# Side-chain swaps in an antibody Fv against a glutaredoxin-like protein

The target is a glutaredoxin-like protein from Acidobacteriota: MEVKVYGTSWCEDTQRTLKQLSGFGVAYEYIDIEQDTEAARWVREQNGGKQRTPTLEVGGQILSVPDEEELESVLREKGFMA

The starting Fv, with its heavy (H:) and light (L:) chains each numbered sequentially, is: VH: QVQLVQSGAEVKKPGSSVKVSCKASGGDSDLFVISWVRQAPGQGLEWMGWIIPLLNKTNYAQKFQGRVIITADESSNTAYMELNSLKSEDTAVYYCAKATNDYDDDDDDYFTIMFSIWGQGTMVTVSS VL: DIVLTQTPLSLPVSLGDQASISCRSSQSIEDSDGYNDLHWYLQKPGQSPKLLIYKASKRDSGVPDRFSGSGSGTDFTLKISRVEAEDLGVYFCSQIGEGPRLTFGAGTKLELK

Structure prediction before any mutation:
């Protein structure tokens, strides 16, 4: 799986990003960092020590709290969308 | 502005069931997280459970486990609470409330969960 | 299981009085970042609850500045500097704990003497 979303269930931005991915028809793996301390640590490492959600890994590229335009652009660049 | 509009009052007999609806409308009406809270006459607020429709997750307060079913229909932005095996003690006003994250943008890496949007309430009366 | 204990349960006042309501939690609700997710609601007669104060001390939009919240850990206070008729009703403290699970205090009824 080359699209991963790290977030929490009660984060509005996380849910918005999951809906955007589904709307694009892009498969993803959702990782709930409240249930996974290693994933939470990794998220902080990607964000200068801060727990920013959602944090995505898209074909090896890290996106922190992307807006829809940024997300769509990276998905197209990495070949997940036409 | 997002509003939660609940179904109308109901009178039920003991042993029956009730299903209360809660429709989000106006503004950005995505459900996100919907919680159900009830209030018996003259009493305080009692949490029943919540649903996160996108993730197909629910959590019920222990008191209601086995009697409450919370569901949602994302296509209509409507959540439902069904309470089974009704007793006179279930006579109450039932509220839905929508979670929101913190409105303060000063700390982008922190959010608080709060229920800032409430439905008008649905009176359910259980009487023989 | 976090229990929120409000005192007093009934608070008779005259208009213009200062009012103070306490909410004590059975264990600290301070998170690892030092934030206290303790919220205050007002329920006026015949109405649904309305958020007043969130994160212990922040006023929700449109809430007059005569309302203030304070406290941390286990001890929280809501103050009204000058009670007006529209402030009468029942005040609830609330928190969202692990799970998450919501809990409410029993309420404090602010009423005229």
């Amino acid at each position: 799986m080359e699209v991963k979303v790290y977030g929490t269930s009660w984060c509005e931005d996380t849910q918005r990003t999951l809906k955007q991915l589904s709307g694009f028809g892009v498969a993803y793996e959702y990782i709930d960092i409240e249930q996974d301390t290693e994933a939470a640590r990794w998220v902080r490492e990607q964000n200068g020590g801060k727990q920013r959600t959602p944090t995505l890994e898209v074909g090896g590229q890290i996106l922190s709290v992307p807006d829809e335009e940024e997300l769509e652009s990276v998905l197209r660049e990495k070949g997940f969308m036409a | 502005q997002v509003q939660l509009v609940q179904s109308g009052a109901e009178v039920k007999k003991p042993g029956s069931s009730v299903k209360v609806s809660c429709k989000a409308s106006g503004g950005d009406s995505d459900l996100f997280v919907i919680s159900w809270v009830r209030q018996a006459p003259g009493q305080g607020l009692e949490w029943m459970g919540w649903i996160i429709p996108l993730l197909n997750k629910t959590n019920y307060a222990q008191k209601f486990q086995g009697r409450v079913i919370i569901t949602a229909d994302e296509s209509s932005n409507t959540a439902y609470m069904e309470l089974n095996s009704l007793k006179s003690e279930d006579t109450a006003v039932y509220y839905c409330a929508k979670a929101t994250n913190d409105y303060d943008d000063d700390d982008d890496d922190y959010f608080t969960i709060m229920f800032s949007i409430w439905g008008q309430g649905t009176m359910v009366t259980v009487s023989s | 299981d976090i229990v929120l204990t409000q005192t007093p349960l009934s608070l008779p006042v005259s208009l213009g009085d200062q009012a103070s309501i306490s909410c004590r939690s059975s264990q600290s609700i301070e998170d690892s970042d030092g934030y206290n997710d303790l919220h205050w609601y007002l329920q006026k007669p015949g109405q649904s609850p309305k958020l007043l104060i969130y994160k212990a001390s922040k006023r929700d939009s449109g809430v007059p500045d005569r309302f203030s919240g304070s406290g941390s850990g286990t001890d929280f206070t809501l103050k009204i500097s000058r009670v007006e008729a529209e402030d009468l009703g029942v005040y609830f403290c609330s928190q969202i704990g692990e799970g998450p699970r919501l809990t409410f205090g029993a309420g404090t009824k602010l009423e005229l003497k």

Every structure and effect described here rests on a model's prediction of the interface, not on measurement.

(1) The first mutant combines H:p.Asn101Tyr and H:p.Phe111Asp in CDR-H3. H:Asn101 hydrogen-bonds to the backbone of target Trp10 and Glu12, while H:Phe111 lies against target Trp10 and Cys11. Predicted binding is reduced, so the starting design remains the incumbent, the design on which the next mutant is built. The tyrosine touches target Glu12 without hydrogen bonds, and the aspartate has no lasting contact. Losing either the backbone bonds or the nonpolar packing could be responsible.

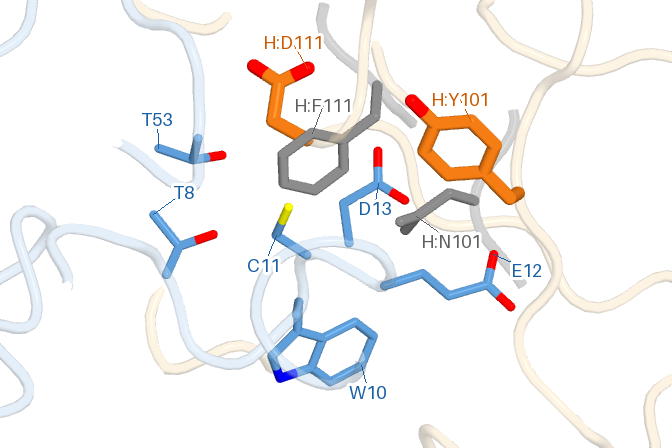
H:p.Asn101Tyr and H:p.Phe111Asp near target Trp10, Cys11 and Glu12, with old side chains in gray, new ones in orange and target residues in blue. Here and below, any dashes link polar atoms that lie close in one sampled model; the text counts only contacts that most of the models share.

(2) H:p.Leu54Pro in CDR-H2 comes with H:p.Thr100Pro, H:p.Asp109Thr and H:p.Ile113Leu in CDR-H3. H:Leu54 rests on the target's helical Gln15, Leu18 and Lys19, and H:Thr100 grazes target Glu12. H:Asp109 meets target Lys50 and Arg52, and H:Ile113 meets target Trp10. The mutant ranks far lower and is dropped. The model cannot place it reliably, leaving no contacts to interpret. Proline restricts the backbone, so distorted loops are one possible cause.

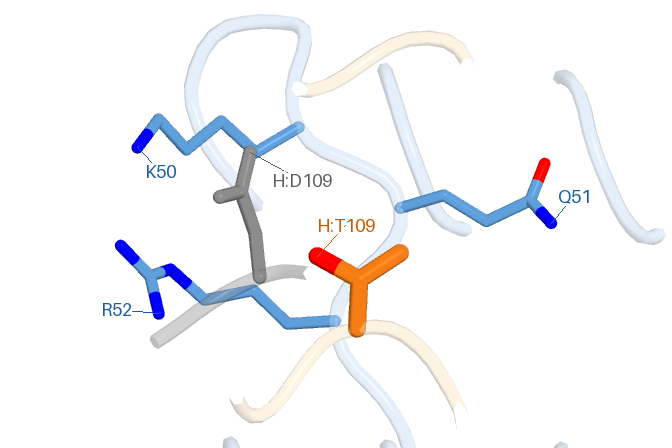
H:p.Asp109Thr with target Lys50, Gln51 and Arg52.

(3) H:p.Leu54Val shortens the side chain on the target helix, and H:p.Asn101Gln lengthens the amide bonded to the backbone of target Trp10 and Glu12. Predicted binding is improved, and this becomes the incumbent. Valine keeps the leucine's partners, and glutamine retains a bond to the target's Glu12 backbone. H:Leu55 now reaches target Leu18, while H:Asp109 leaves target Arg52. The smaller valine may let CDR-H2 settle against the helix, though neither swap is tested alone.

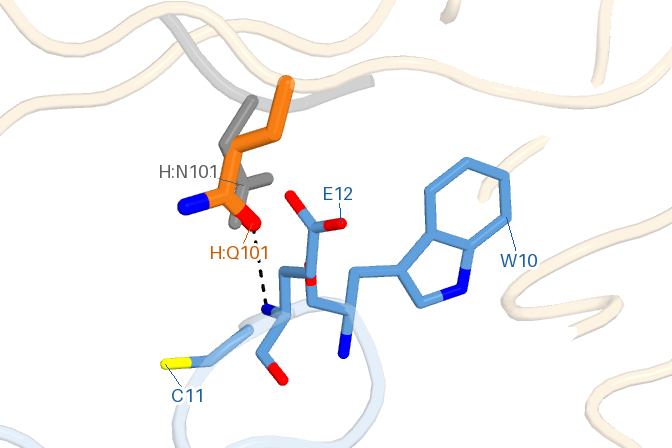
H:p.Asn101Gln beside target Trp10, Cys11 and Glu12.

(4) H:p.Asp108Glu extends an acidic CDR-H3 residue that only brushes target Arg52. Predicted binding is essentially unchanged, and the incumbent stays. Glutamate makes the same marginal contact, and elsewhere L:Ile96 comes against target Trp10. Keeping the same charge at the edge of the interface probably alters little.

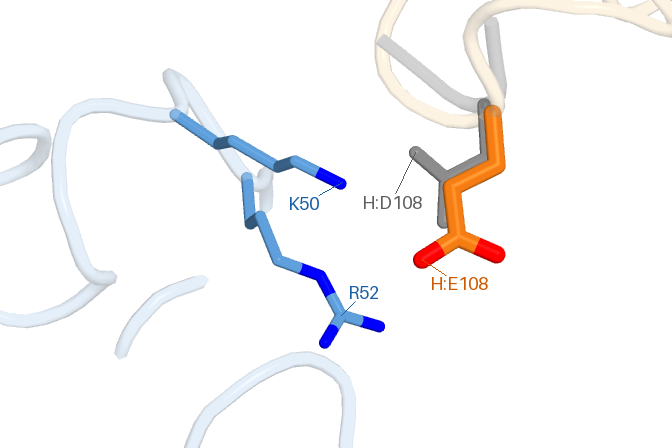
H:p.Asp108Glu with target Lys50 and Arg52.

(5) H:p.Val54Asn and H:p.Phe115Tyr add polarity at two sites. The valine sits on target Gln15, Leu18 and Lys19, and the CDR-H3 phenylalanine on target Trp10. Predicted affinity is much lower, and neither swap is kept. Asparagine hydrogen-bonds to target Gln15 but gives up the helix packing, H:Leu55 loses target Leu18, and the tyrosine has no stable partner. The new bonds seem a poor trade for nonpolar contact, perhaps because an amide must shed water to form them.

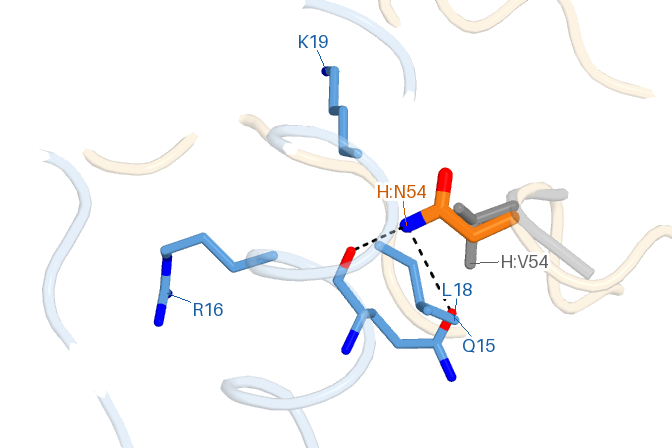
H:p.Val54Asn near target Gln15, Arg16, Leu18 and Lys19.

(6) H:p.Phe32Val replaces a CDR-H1 ring that spans target Trp10, Cys11, Glu12 and Gln15. By the model, this mutant is far less likely to bind, so the incumbent stands. Valine touches only target Gln15, and H:Ile52 loses target Trp10, although H:Gln101 gains contact with target Cys11 and a bond to the Trp10 backbone. Lost packing need not be the cause: valine branches next to the backbone and may also favor a different loop shape.

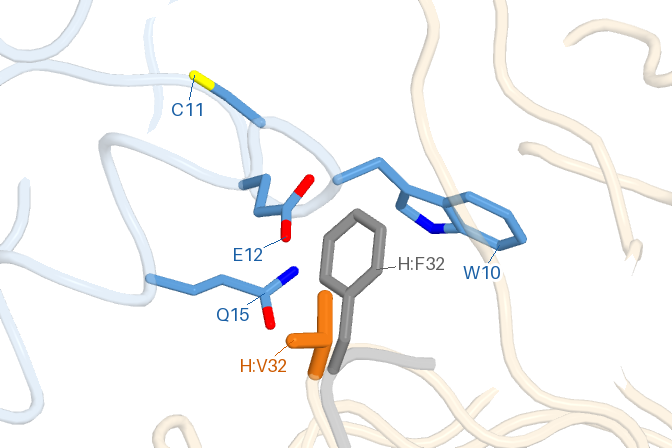
H:p.Phe32Val with target Trp10, Cys11, Glu12 and Gln15.

(7) H:p.Asp30Glu and H:p.Val54Lys both involve target Lys19, which forms a salt bridge with the CDR-H1 aspartate and belongs to the helix patch under the valine. Predicted binding is much weaker, and the pair is discarded. No dependable arrangement of the complex emerges. A lysine facing the target's nonpolar Leu18 and positive Lys19 is a plausible problem, but the longer acid may contribute.

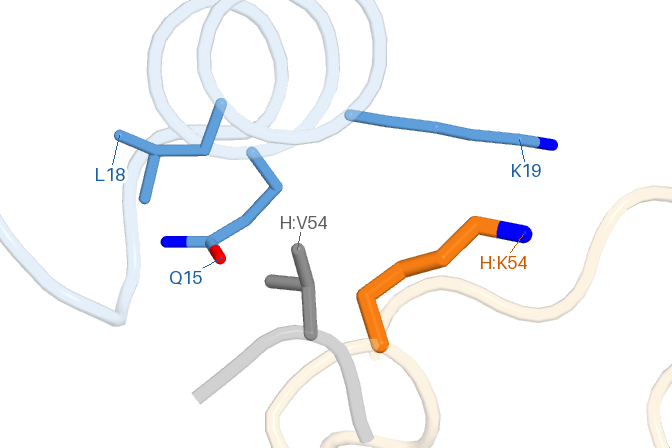
H:p.Val54Lys with target Gln15, Leu18 and Lys19.

(8) This mutant carries H:p.Asp30Ser, H:p.Phe111Leu, H:p.Ile113Leu and, in CDR-L3, L:p.Ile96Leu. H:Asp30 pairs with target Lys19, and the others border target Trp10, L:Ile96 only faintly. It ranks lower than the incumbent and is set aside. Serine loses the salt bridge, though H:Glu74 picks up target Lys19. H:Leu113 still meets target Trp10, but H:Leu111 keeps only target Cys11, and L:Leu96 and H:Phe115 lose the tryptophan. Thinner packing around that ring may explain the decline.

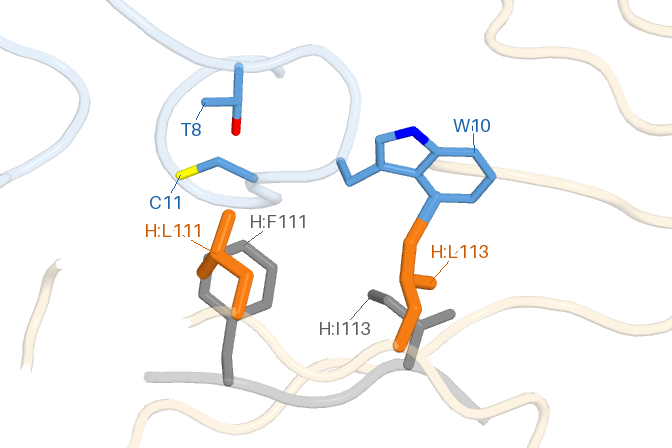
H:p.Phe111Leu and H:p.Ile113Leu near target Thr8, Trp10 and Cys11.

(9) L:p.Pro100Arg changes a CDR-L3 proline that leans on target Trp10. Predicted affinity is higher, making this the new incumbent. Arginine preserves that packing and adds a salt bridge to target Glu34. Elsewhere, L:Ile96 closes on target Trp10 and H:Glu74 pairs with target Lys19. Arginine probably suits the site because its long stem can lie along the ring while its charged tip reaches the acid.

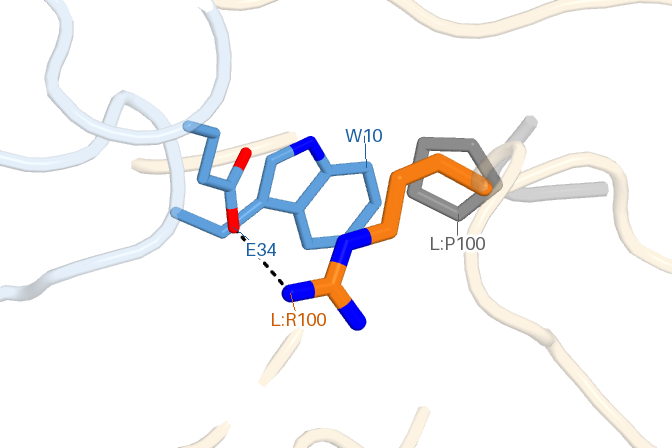
L:p.Pro100Arg with target Trp10 and Glu34.

(10) H:p.Phe32Leu revisits the ring covering target Trp10, Cys11, Glu12 and Gln15. Predicted binding is about the same, and the swap is not adopted. Leucine shifts onto target Glu12, Gln15 and Arg16. Meanwhile H:Asp28 forms a salt bridge with target Arg16, H:Ile52 reaches target Gln15, and H:Gln101 bonds to the target's Trp10 backbone. These gains may offset the lost packing, and an aromatic ring appears dispensable here.

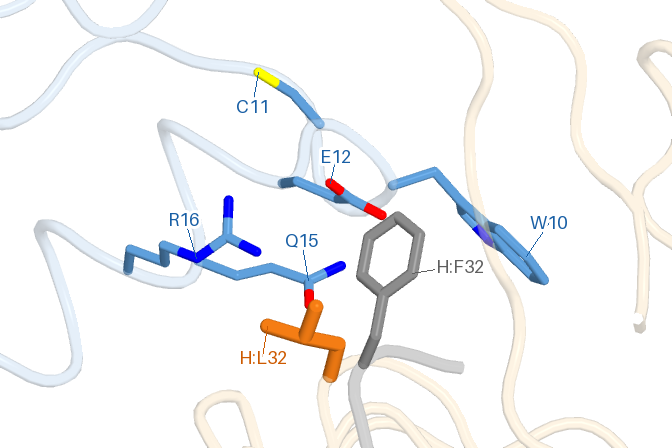
H:p.Phe32Leu near target Trp10, Glu12, Gln15 and Arg16.

(11) H:p.Phe32Gly, H:p.Tyr110His, H:p.Ile113Val and L:p.Asp33Asn arrive together. H:Phe32 has the broad contact just described, and H:Ile113 adjoins target Trp10. Neither H:Tyr110 in CDR-H3 nor L:Asp33 in CDR-L1 consistently touches the target. Predicted binding is stronger, and all four swaps pass into the incumbent. Glycine merely skims target Gln15, which H:Ile52 now contacts, and H:Val113 stays on target Trp10. These contacts do not explain the gain or single out a swap. Tolerance of glycine does suggest that valine's trouble at H:32 is shape more than size.

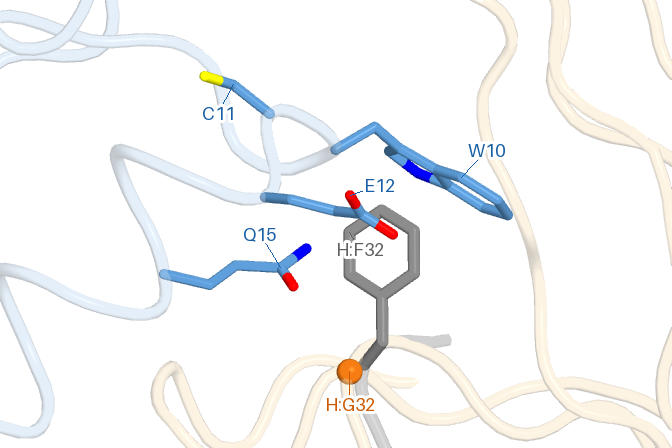
H:p.Phe32Gly with target Trp10, Cys11, Glu12 and Gln15.

(12) H:p.Ile52Tyr is paired with H:p.Asp107Glu. The CDR-H2 isoleucine fits against target Ser9, Trp10 and Gln15, while the CDR-H3 aspartate just reaches target Lys50. The mutant ranks far lower, leaving the incumbent in place. Tyrosine retains target Ser9 and Gln15 but loses Trp10, and glutamate makes no persistent contact. A bulky ring fitting poorly beside the tryptophan is the likelier cause, although the swaps are not separated.

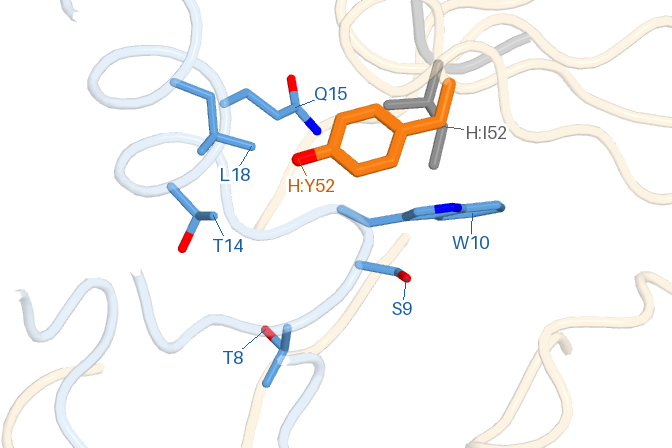
H:p.Ile52Tyr near target Ser9, Trp10, Gln15 and Leu18.

(13) The swaps are H:p.Gly32Tyr, H:p.Asp106Pro, H:p.Asp108Ser and L:p.Arg100Lys. In the incumbent, H:Gly32 grazes target Gln15, H:Asp106 has no regular partner, and H:Asp108 forms a salt bridge with target Lys50. L:Arg100 lies on target Trp10, now without its bridge to Glu34. Predicted affinity stays roughly level, so the incumbent is retained. Tyrosine covers target Trp10, Glu12 and Gln15 and bonds to the Trp10 backbone. Lysine keeps target Trp10 and pairs with Glu34, while proline and serine engage nothing steadily. The added contacts may balance the lost bridge to target Lys50.

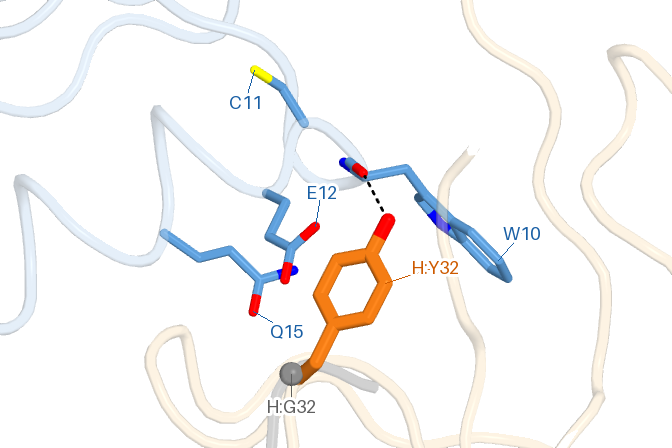
H:p.Gly32Tyr beside target Trp10, Cys11, Glu12 and Gln15.

(14) H:p.Asp28Ser and H:p.Val33Ile in CDR-H1 join H:p.Ile52Leu and H:p.Asp107Glu. H:Asp28 pairs with target Arg16, H:Val33 and H:Ile52 flank target Trp10, and H:Asp107 brushes target Lys50. Predicted binding is greatly reduced, and none is carried forward. Serine loses the salt bridge, H:Ile33 keeps its contact, and the glutamate remains marginal. H:Leu52 loses target Trp10, as tyrosine does in mutant 12, hinting that isoleucine's shape matters. Both mutants also contain H:p.Asp107Glu, however, so that swap cannot be cleared.

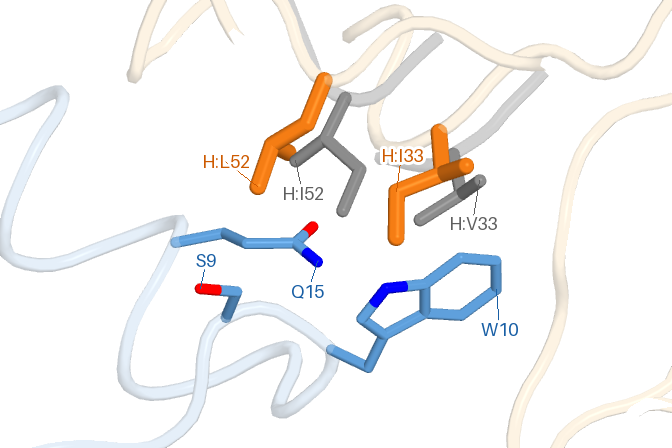
H:p.Ile52Leu and H:p.Val33Ile with target Ser9, Trp10 and Gln15.

(15) H:p.Asp28Asn and H:p.Asp107Gln neutralize the acid paired with target Arg16 and the one near target Lys50. The ranking is about unchanged, and the incumbent continues. Asparagine only grazes target Glu12, and glutamine has no settled contact. The bridge to target Arg16 therefore seems to contribute little, as is common for charge pairs exposed to water.

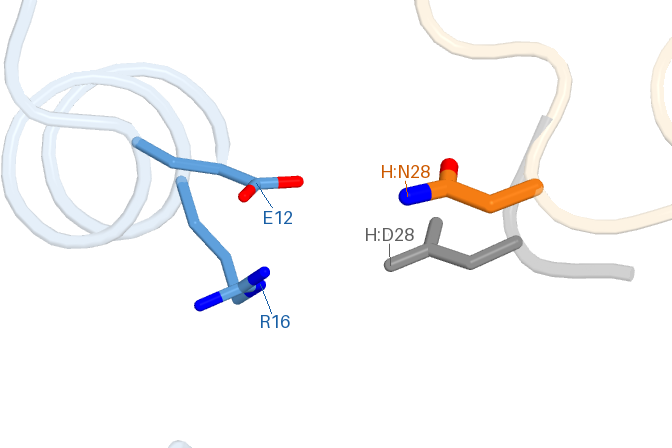
H:p.Asp28Asn with target Glu12 and Arg16.

(16) H:p.Gly32Gln, H:p.Val33Phe, H:p.Ile52Tyr and H:p.Val113Tyr each introduce a larger residue. The glycine lies lightly against target Gln15, and the other three contact target Trp10. The model makes this mutant far less likely to bind, and it is rejected. Its position on the target is too uncertain for contacts to be read. Three added aromatic rings may crowd the space that the tryptophan occupies.

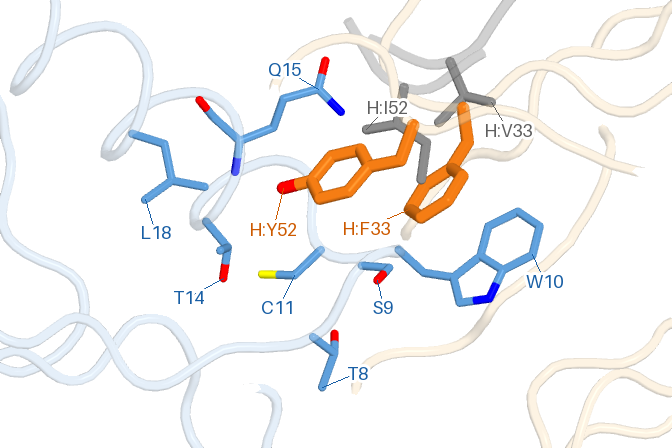
H:p.Ile52Tyr and H:p.Val33Phe with target Ser9, Trp10, Cys11 and Gln15.

(17) H:p.Val54Tyr alone replaces the valine on target Gln15, Leu18 and Lys19. Predicted binding is much weaker, and the incumbent holds. Tyrosine keeps only target Leu18. H:Ile52 loses target Gln15 and H:Leu55 loses target Leu18, although H:Phe111 gains target Thr8. The large ring probably props CDR-H2 away from the helix, consistent with a site that favors a compact aliphatic side chain.

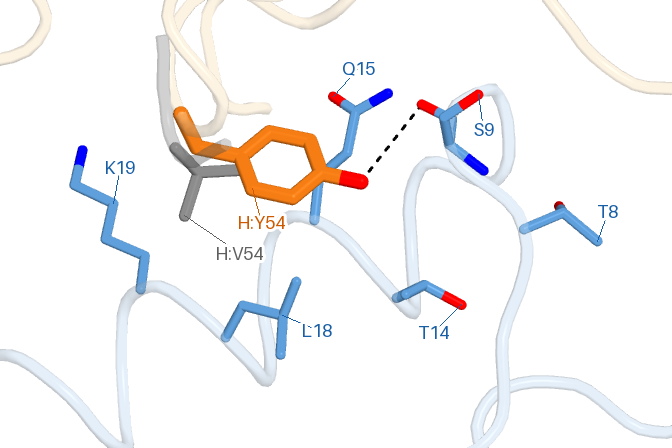
H:p.Val54Tyr near target Thr8, Gln15, Leu18 and Lys19.

The best design overall is mutant 11: VH: QVQLVQSGAEVKKPGSSVKVSCKASGGDSDLGVISWVRQAPGQGLEWMGWIIPVLNKTNYAQKFQGRVIITADESSNTAYMELNSLKSEDTAVYYCAKATQDYDDDDDDHFTVMFSIWGQGTMVTVSS VL: DIVLTQTPLSLPVSLGDQASISCRSSQSIEDSNGYNDLHWYLQKPGQSPKLLIYKASKRDSGVPDRFSGSGSGTDFTLKISRVEAEDLGVYFCSQIGEGRRLTFGAGTKLELK

It carries H:p.Phe32Gly, H:p.Leu54Val, H:p.Asn101Gln, H:p.Tyr110His, H:p.Ile113Val, L:p.Asp33Asn and L:p.Pro100Arg. It ranks far higher than the start, and its interface is predicted with confidence.

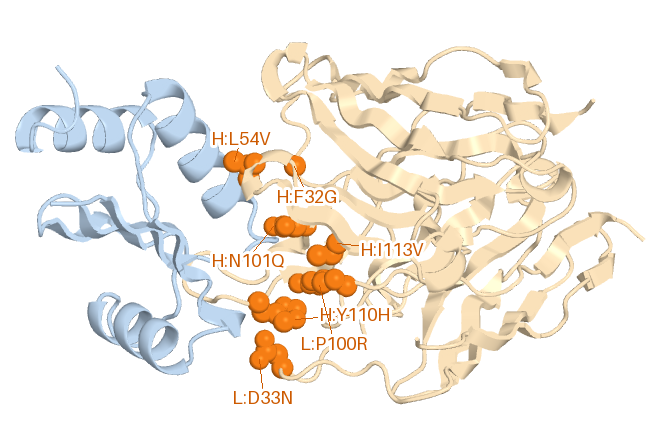
The whole final complex, with the target in pale blue, the binder in pale orange and side chains that differ from the start as orange spheres.

The predictions favor a close nonpolar enclosure for target Trp10, built from H:Val33, H:Trp50, H:Ile52, H:Phe111, H:Val113 and L:Ile96. Isoleucine at H:52 and phenylalanine at H:111 look worth keeping, although that evidence comes from combined swaps. At L:100 they favor a long positive side chain that touches the ring and can reach target Glu34. Arginine there is the only swap shown to improve predicted binding by itself.

On the target helix, Gln15, Leu18 and Lys19 are best matched by a compact aliphatic residue such as valine at H:54, supported by H:Leu55. An amide at H:101 supplies hydrogen bonding to the backbone around target Glu12, and H:Asp30 complements target Lys19. The acids at H:28, H:107 and H:108 appear more negotiable, and H:32 accepts glycine, leucine or an aromatic ring in the settings tried.

The predictions most clearly disfavor tyrosine at H:54 and valine at H:32. Combined swaps also argue against proline, asparagine or lysine at H:54, and against either stripping the packing around target Trp10 or crowding it with extra rings.